Antibody variants against a Bacillus DUF3219 family protein

Target sequence: MELLELNGVRLKMYDCKESAGKNGRVISFILKVTSETYHDIAVLLYEKTFEIKVPKRGLDFRGKITNYYTSVTNLYNKDETGDFFVEMTEI

Starting antibody Fv, with heavy and light chains each numbered sequentially: VH: QVQLQQSGAELMKPGASVKISCKATGYNEDDSWFAWVKQRPGHGLEWIGEIFADDNEINYNEKFKGKATFTADTSSNTAYMQLSSLTSEDSAVYYCARARDVLLIAPYWGQGTTLTVSS VL: DIQMTQTTSSLSASLGDRVTISCRASQDTFRNINWYQQKPDGTVKLLIYYKGQLYSGVPSRFSGSGSGTDYSLTISNLEQEDIATYFCQQDSTWRATFGGGTKLEIK

Computed backbone of the complex, before any changes:
């Protein structure tokens, strides 16, 4: 688990992986949500561009989402968790 | 239902050390983030720092480096803050706080631990 | 560090009133402004996060607004239980800072 900042929002992320893309950095990660936080994360990820900071890795760049999945989960039950699988690419 | 139970009030002499505990119970036990806050009478709230207990990542407010030391025990879901070389300026109420899940905001606060440092 | 300033240290108002508590940051905090309520017994509760998001279970008479460096908490239709000290907080620089607090009293 690592700290991520997206457009000033501090988040816990899991399984962060870095790679190189055509025009710069690519990162992928997992955000784990509940029914209580799903909406906040969905709204955040609807933004077009991101200022991305990962302090542990010294990452500070501007990017966009290039791949995005949710786990097919039923967050109807209050105890359920879901995953946002996100890939972001430097612009 | 996340609850944070802090250890009881402490009366300490200058120069001593004290260790304050914060036990998290309830739903979402996999969350590992704890923050610590100081409040002196007549003063506002001061953020001391935070710990991610799973990987022992620690961020201290520079003002408290050398004063506060964070540790955690993930098996008991308990965070600890040790304050060293106590002075009267360390007399305060100390709070721990915890996030709900993915967002690093602190909706859950402990009841506070009062520390009194006097001769 | 980003300094948070609440210039009004105390307010007095009547039941049913609408009050606004101001908070100014020394630099742009994006949306990382939170509002906390501390009751006289010391209990601390999150009211508003990310400037205007109402935390679950908080009455809708609480609202947050602002942008840039200027932010406010508005409490409409004041009730007796609203006697508390209100703190703004930012954490956009990996180092959280709090305003000095505004103590609300009801006549």
């Amino acid at each position: 688990m690592e700290l991520l900042e997206l457009n000033g929002v501090r988040l816990k992320m899991y399984d962060c992986k870095e790679s190189a893309g055509k025009n710069g950095r690519v990162i992928s990660f997992i955000l784990k949500v509940t029914s209580e936080t799903y909406h906040d994360i969905a709204v955040l990820l609807y933004e077009k561009t991101f200022e991305i900071k990962v302090p542990k890795r010294g990452l500070d760049f501007r990017g966009k989402i290039t791949n995005y999945y949710t786990s097919v989960t039923n967050l109807y039950n209050k105890d359920e968790t879901g995953d946002f699988f996100v890939e972001m690419t430097e612009i | 239902q996340v609850q944070l139970q802090q250890s009881g009030a402490e009366l300490m002499k200058p120069g001593a050390s004290v260790k304050i505990s914060c036990k998290a119970t309830g739903y979402n036990e996999d969350d590992s983030w704890f923050a610590w806050v100081k409040q002196r009478p007549g003063h506002g709230l001061e953020w001391i720092g935070e710990i991610f207990a799973d990987d022992n990542e620690i961020n201290y407010n520079e003002k408290f480096k050398g004063k506060a030391t964070f540790t955690a025990d993930t098996s008991s879901n308990t965070a600890y803050m040790q304050l060293s070389s106590l002075t009267s300026e360390d007399s305060a109420v100390y709070y721990c706080a915890r996030a709900r899940d993915v967002l690093l905001i602190a909706p859950y606060w402990g009841q506070g631990t009062t520390l009194t440092v006097s001769s | 560090d980003i300094q948070m300033t609440q210039t009004t240290s105390s307010l007095s108002a009547s039941l049913g009133d609408r009050v606004t508590i101001s908070c100014r940051a020394s630099q742009d905090t994006f949306r990382n402004i939170n509002w906390y309520q501390q009751k006289p017994d010391g209990t601390v509760k999150l009211l508003i996060y990310y400037k205007g998001q109402l935390y679950s279970g908080v009455p809708s008479r609480f609202s947050g607004s602002g942008s840039g460096t200027d932010y406010s908490l508005t409490i409409s239709n004041l009730e007796q239980e609203d006697i508390a000290t209100y703190f703004c907080q930012q954490d956009s620089t990996w180092r959280a800072t709090f305003g000095g607090g505004t103590k609300l009293e009801i006549k």

All structures and binding effects here come from computation rather than measurement.

1. Light F30, in CDR-L1, rests against N7 in a target loop. With F to R at position 30, is the variant predicted to bind worse than its parent, the starting design? Result: No, better, and it becomes the parent. R30 keeps the N7 contact and adds a salt bridge to target E51, while heavy E57 stops packing on target K56. Arginine probably suits this spot because its long stem can replace the ring while its charged tip reaches an acid.

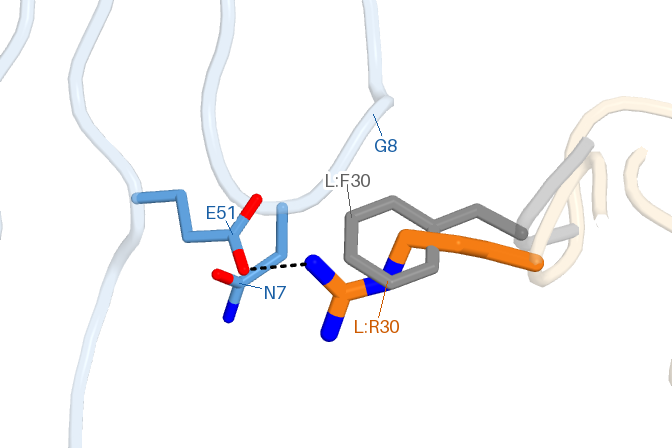
Light F to R at position 30 near target N7, G8 and E51, with the old side chain gray, the new one orange and target residues blue. Throughout, dashed lines are the polar contacts of just the one model drawn; the description keeps to bonds found in a majority of the models.

2. Heavy D31 forms a salt bridge with target K12, and heavy S32 grazes M1 and K12. Heavy L104, in CDR-H3, lies against target L3, R10, L11 and K12 and shares a backbone hydrogen bond with R10. Does combining D to F at position 31, S to V at 32 and L to T at 104 give tighter or looser predicted binding? Result: Much looser, with no reliable pose. Losing both a charge pair and a broad nonpolar contact may be responsible, but the changes cannot be separated.

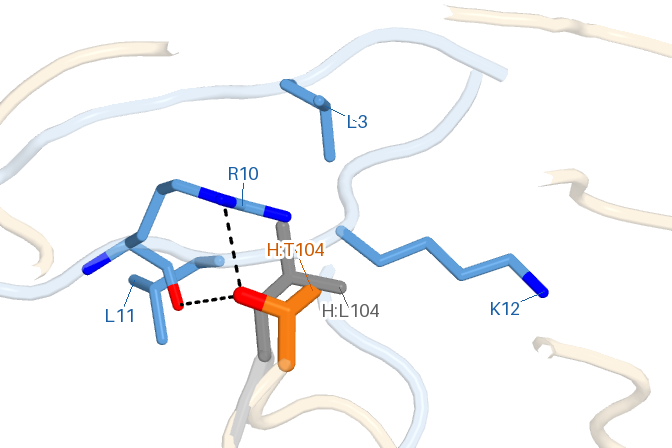
Heavy L to T at position 104, with target L3, R10, L11 and K12.

3. Heavy L103, in CDR-H3, packs against D40 on a target helix. Is there any predicted binding penalty from L to K at position 103? Result: Yes, a large one, and the complex cannot be modelled with confidence. Lysine might seem a natural partner for D40, but target V9, L11, I41 and the positive R10 are also nearby. Burying a positive charge among them is probably costly.

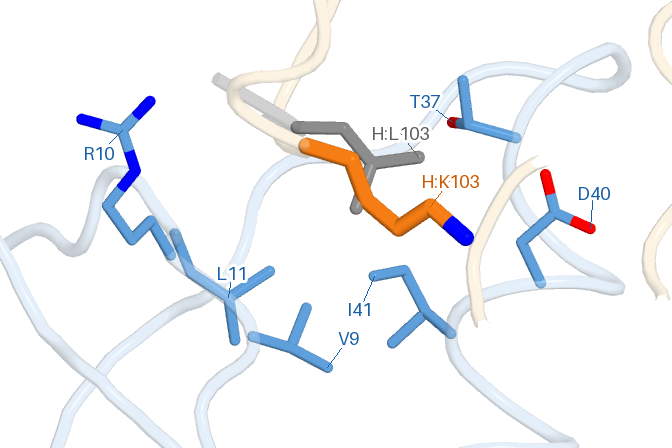
Heavy L to K at position 103, with target V9, R10, L11, T37, D40 and I41.

4. Light Q53, in CDR-L2, only brushes target D40. With Q to R at position 53, is the variant expected to bind worse than the parent? Result: No, they are comparable, and the parent stays. R53 forms a salt bridge with target E47. Light R31 already pairs with that acid, which may leave little to gain.

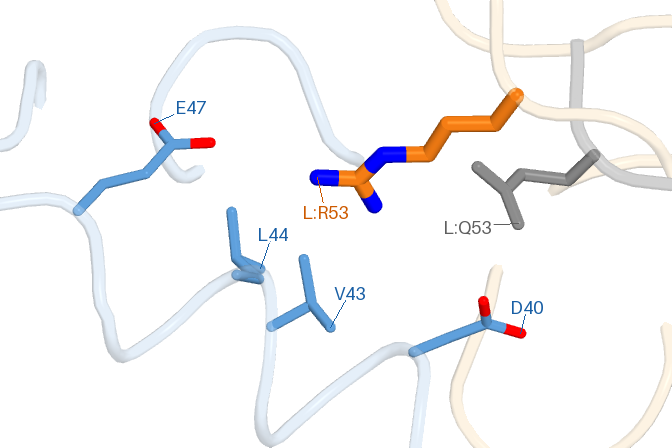
Light Q to R at position 53, with target D40, V43, L44 and E47.

5. The parent still has heavy L103 against target D40. Does L to V at position 103 tighten or loosen predicted binding? Result: Neither, so leucine stays. V103 leaves D40 and just grazes target R10. Among other shifts, light Y50 gains packing on target L44, and heavy D101 loses a hydrogen bond to target T37. Taken with the lysine variant, this suggests that staying nonpolar matters more here than touching D40.

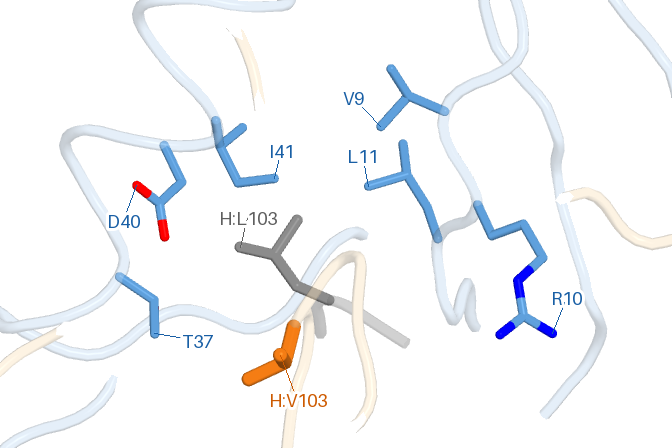
Heavy L to V at position 103, with target V9, R10, L11, T37, D40 and I41.

6. Light T93, in CDR-L3, sits against target L3 and R10. Does T to W at position 93 carry a predicted penalty? Result: None, and no bonus either, so the change is dropped. W93 packs on target K53 instead, and light D91 settles against R10. The larger side chain seems to trade one surface for another.

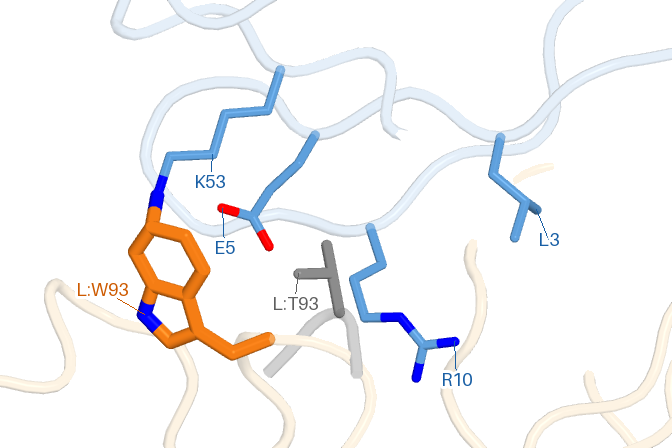
Light T to W at position 93, with target L3, E5, R10 and K53.

7. Light N32 packs on target G8 and hydrogen-bonds to its backbone. Light Y49, in the framework, packs on and hydrogen-bonds to target D40, while light Y55 has no lasting contact. With N to Y at position 32, Y to D at 49 and Y to F at 55, is predicted binding worse? Result: Yes, far worse, and no dependable pose emerges. Tyrosine may crowd the G8 loop and aspartate may repel D40, though neither is tested alone.

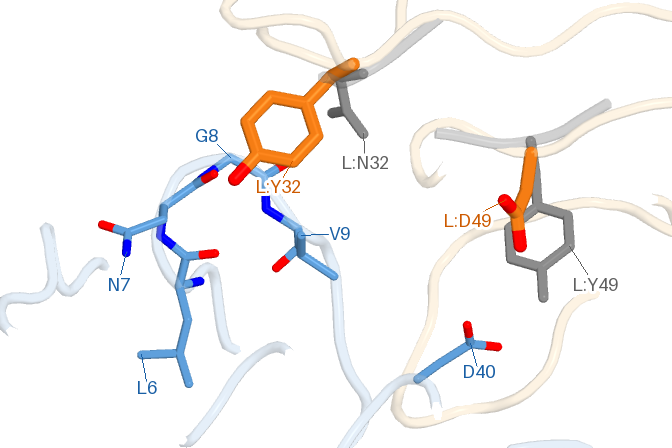
Light N to Y at position 32 and Y to D at 49, laid onto the parent's pose, with target L6, N7, G8, V9 and D40.

8. Heavy D54, in CDR-H2, lightly touches target M1. Is the variant with D to N at position 54 modelled as a tighter or a looser binder? Result: Neither; it matches the parent, which is kept. N54 makes no persistent contact, although neighboring heavy D55 now packs on M1. The charge at this peripheral position appears dispensable.

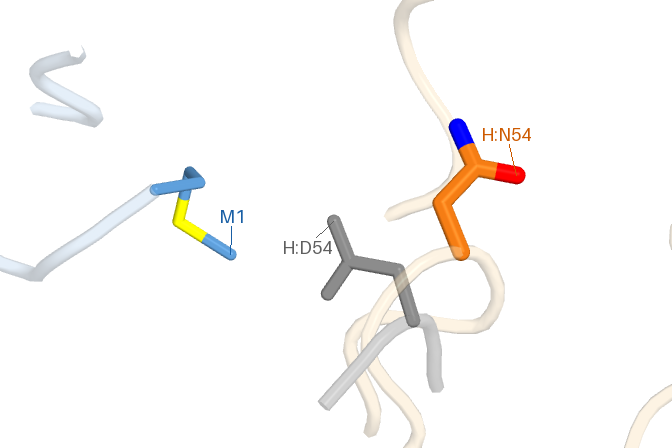
Heavy D to N at position 54, with target M1.

9. Heavy F52, also in CDR-H2, packs on target M1. Is any penalty predicted for F to W at position 52? Result: None, but no benefit, so phenylalanine remains. W52 covers target L3 and K12 as well as M1. There is evidently room for a larger ring, but the contacts do not explain why the extra coverage earns nothing.

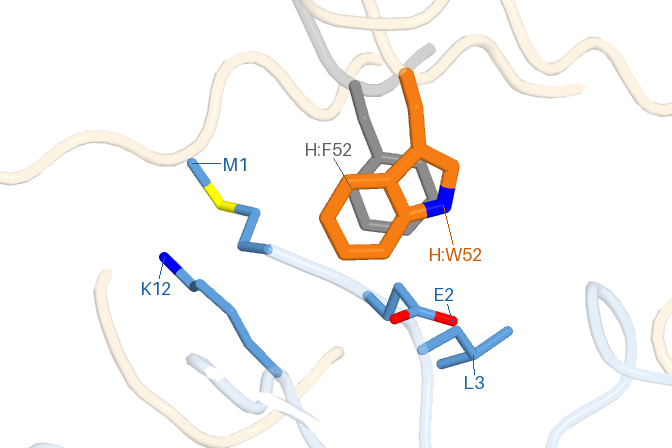
Heavy F to W at position 52, with target M1, E2, L3 and K12.

10. Heavy E50 forms a salt bridge with target R10, heavy R100 forms one with target E36, and light Y50 rests on target V9. With heavy E to V at position 50, heavy R to Y at 100 and light Y to D at 50, is the variant predicted to bind worse? Result: Yes, much worse, and its placement is uncertain. The changes remove charge pairs and put an acid beside nonpolar V9, any of which could contribute.

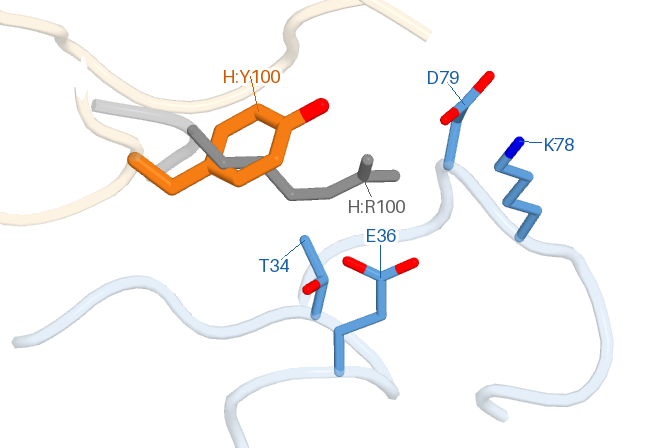
Heavy R to Y at position 100, laid onto the parent's pose, with target T34, E36, K78 and D79.

11. Light D91, in CDR-L3, has only glancing contact with target G8 and R10 in the parent. Does D to Q at position 91 make predicted binding tighter or looser? Result: Looser, so the parent stands. Q91 grazes the same residues, while light K51 replaces light R31 as the partner of target E47. The aspartate bridges to R10 in the starting design, so its charge may matter even without close contact.

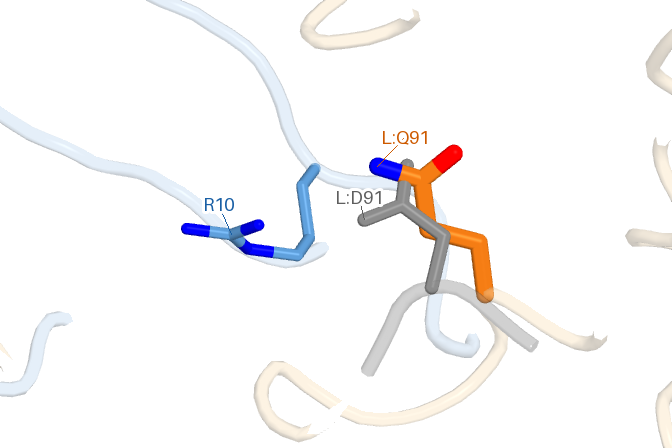
Light D to Q at position 91, with target R10.

12. Asparagine is closer in size to light D91, which sits beside target R10. Is there a predicted penalty from D to N at position 91? Result: Yes, and aspartate is retained. N91 does hydrogen-bond to R10, yet this does not compensate. Both neutral amides fall short, which points to the negative charge as the useful feature.

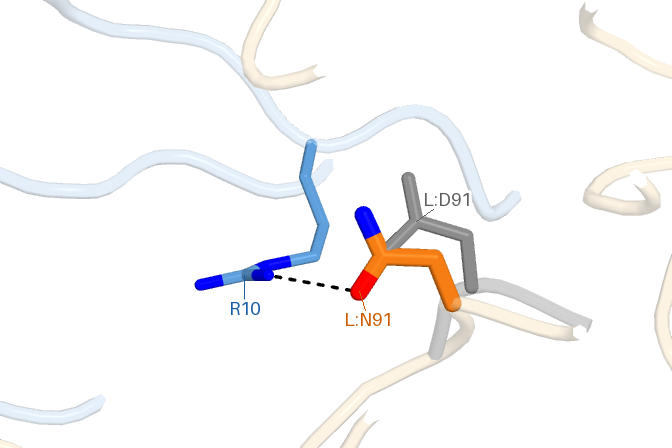
Light D to N at position 91, with target R10.

13. Heavy A53 has no regular target contact. Heavy V102, in CDR-H3, nestles against target L11, L31, T37 and I41 and shares a backbone hydrogen bond with K12. Light R30 touches target N7 and pairs with E51. With heavy A to I at position 53, heavy V to L at 102 and light R to S at 30, is binding expected to be worse? Result: Yes, and the changes are dropped. I53 stays clear of the target, and S30 loses the salt bridge. L102 keeps the backbone bond but leaves T37, and heavy D101 loses its hydrogen bonds to target T34 and T37. The lost charge pair and a disturbed CDR-H3 are both plausible causes.

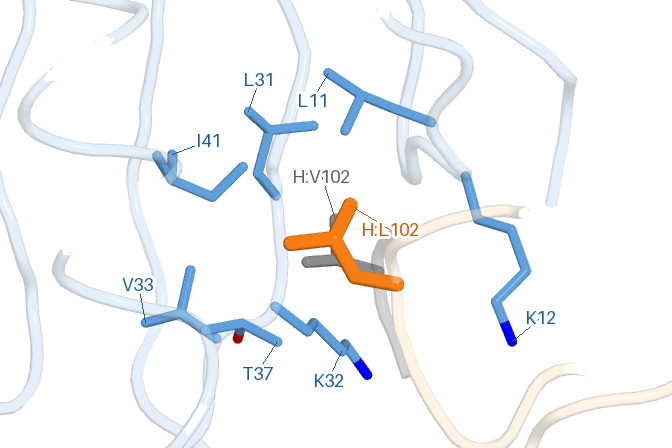
Heavy V to L at position 102, with target L11, K12, L31, K32, V33, T37 and I41.

14. Heavy E50 pairs with target R10, heavy D54 skims M1, and heavy L104 covers L3 and the strand from R10 to K12. Do E to Q at position 50, D to E at 54 and L to V at 104 together tighten or loosen predicted binding? Result: They loosen it, and the parent is unchanged. Q50 only brushes R10, and E54 skims target M1 and Y14. V104 keeps its backbone bond to R10 but no longer covers L3 or K12. The lost salt bridge, the reduced packing or both may be responsible.

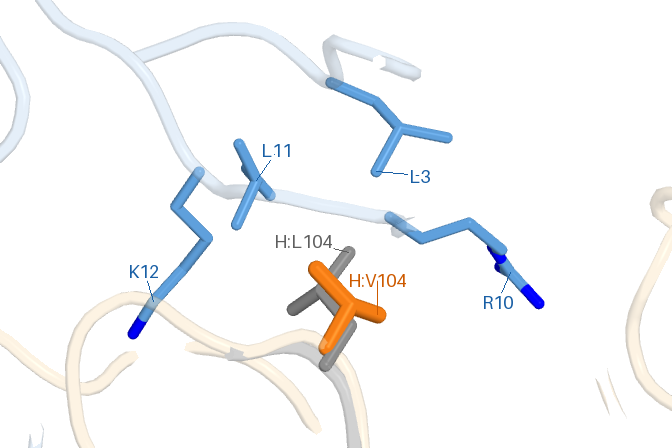
Heavy L to V at position 104, with target L3, R10, L11 and K12.

15. Heavy N28 makes no stable contact, heavy E57 grazes target K56, and light W94, in CDR-L3, packs on target L3 and P55. Is any penalty predicted from heavy N to T at position 28, heavy E to D at 57 and light W to F at 94? Result: None; it is a bonus, and all three changes enter the parent. T28 and D57 behave much like their predecessors, while F94 packs on target K53 and P55. Heavy D31 gains contacts with target M1 and Y14, and light D91 packs on R10. The smaller ring may let the interface settle, but no single change can be credited.

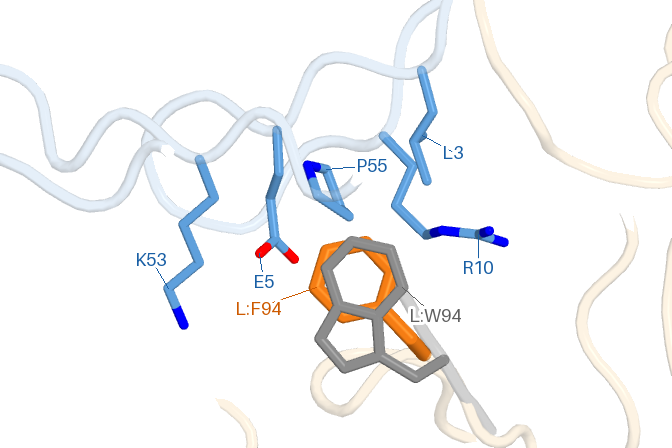
Light W to F at position 94, with target L3, E5, R10, K53 and P55.

16. Heavy A99, at the base of CDR-H3, has no consistent target contact. With A to L at position 99, is the variant predicted to bind worse? Result: No, far better, and it becomes the parent. L99 itself only grazes target R10. Elsewhere, heavy D30 gains a salt bridge to target K12, heavy W33 packs on K12, and light R30 pairs with target E47, while heavy D31 and D101 lose some contacts. Direct contact cannot explain so large a gain; leucine may instead brace the loops.

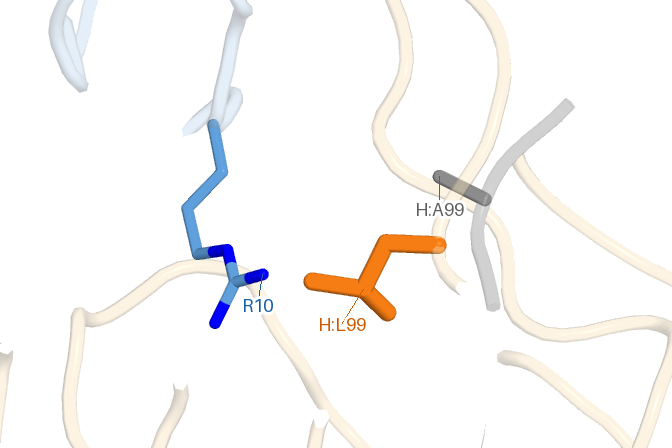
Heavy A to L at position 99, with target R10.

17. Heavy D30 now pairs with target K12 and hydrogen-bonds to Y14. Light Y50 packs on target V9 and D40, and light D91 skims G8 and R10. Do heavy D to R at position 30, light Y to T at 50 and light D to G at 91 give tighter or looser predicted binding? Result: Much looser, with no trustworthy pose, so the parent is kept. Arginine may repel K12, threonine offers less packing surface, and glycine removes the charge near R10. Their separate effects are unknown.

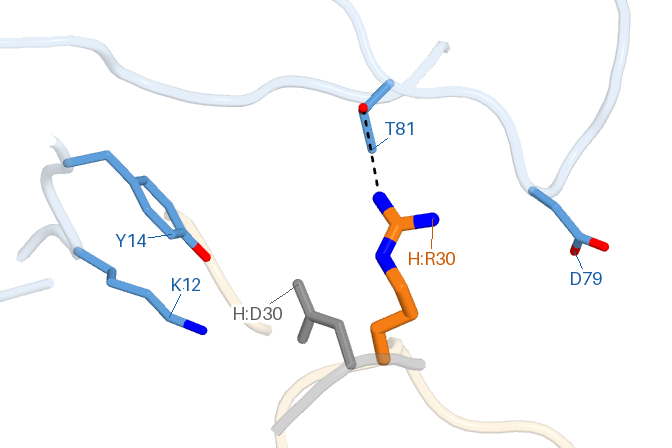
Heavy D to R at position 30, with target K12, Y14, D79 and T81.

The best design is variant 16, predicted to bind far better than the start, with a confidently modelled interface. It carries heavy T28, D57 and L99 and light R30 and F94.

Final sequence: VH: QVQLQQSGAELMKPGASVKISCKATGYTEDDSWFAWVKQRPGHGLEWIGEIFADDNDINYNEKFKGKATFTADTSSNTAYMQLSSLTSEDSAVYYCARLRDVLLIAPYWGQGTTLTVSS VL: DIQMTQTTSSLSASLGDRVTISCRASQDTRRNINWYQQKPDGTVKLLIYYKGQLYSGVPSRFSGSGSGTDYSLTISNLEQEDIATYFCQQDSTFRATFGGGTKLEIK

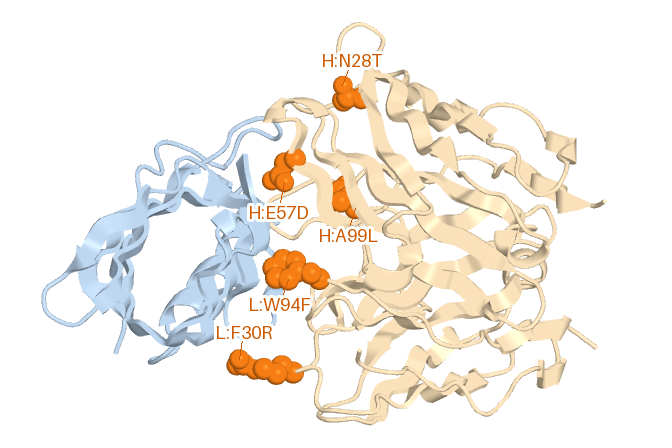
The final complex, with the target pale blue, the antibody pale orange and side chains that differ from the start as orange spheres.

The predictions favor a nonpolar CDR-H3 laid along the target strand from R10 to K12. Heavy V102 bonds to the K12 backbone and packs on target L31, T37 and I41, while heavy L104 covers the strand. Heavy 103 accepts leucine or valine, and leucine at heavy 99 gives the largest gain, probably indirectly.

Around this core, they favor acids facing the target's basic residues: heavy E50 and light D91 near R10, and heavy D30 at K12. Arginine at light 30 suits the target's N7 loop and the acids E47 and E51. The best design also uses aromatic rings, with heavy W33 on target M1 and K12, heavy F52 on L3, light Y50 on V9 and D40, and light F94 between L3 and P55.

The clearest things to avoid are lysine at heavy 103 and a neutral amide at light 91. Shrinking heavy L104, replacing light Y50 or removing the charge of heavy E50 also looks risky, though these are tested only alongside other changes. Tryptophan at heavy 52 or light 93 and arginine at light 53 make new contacts without any predicted gain.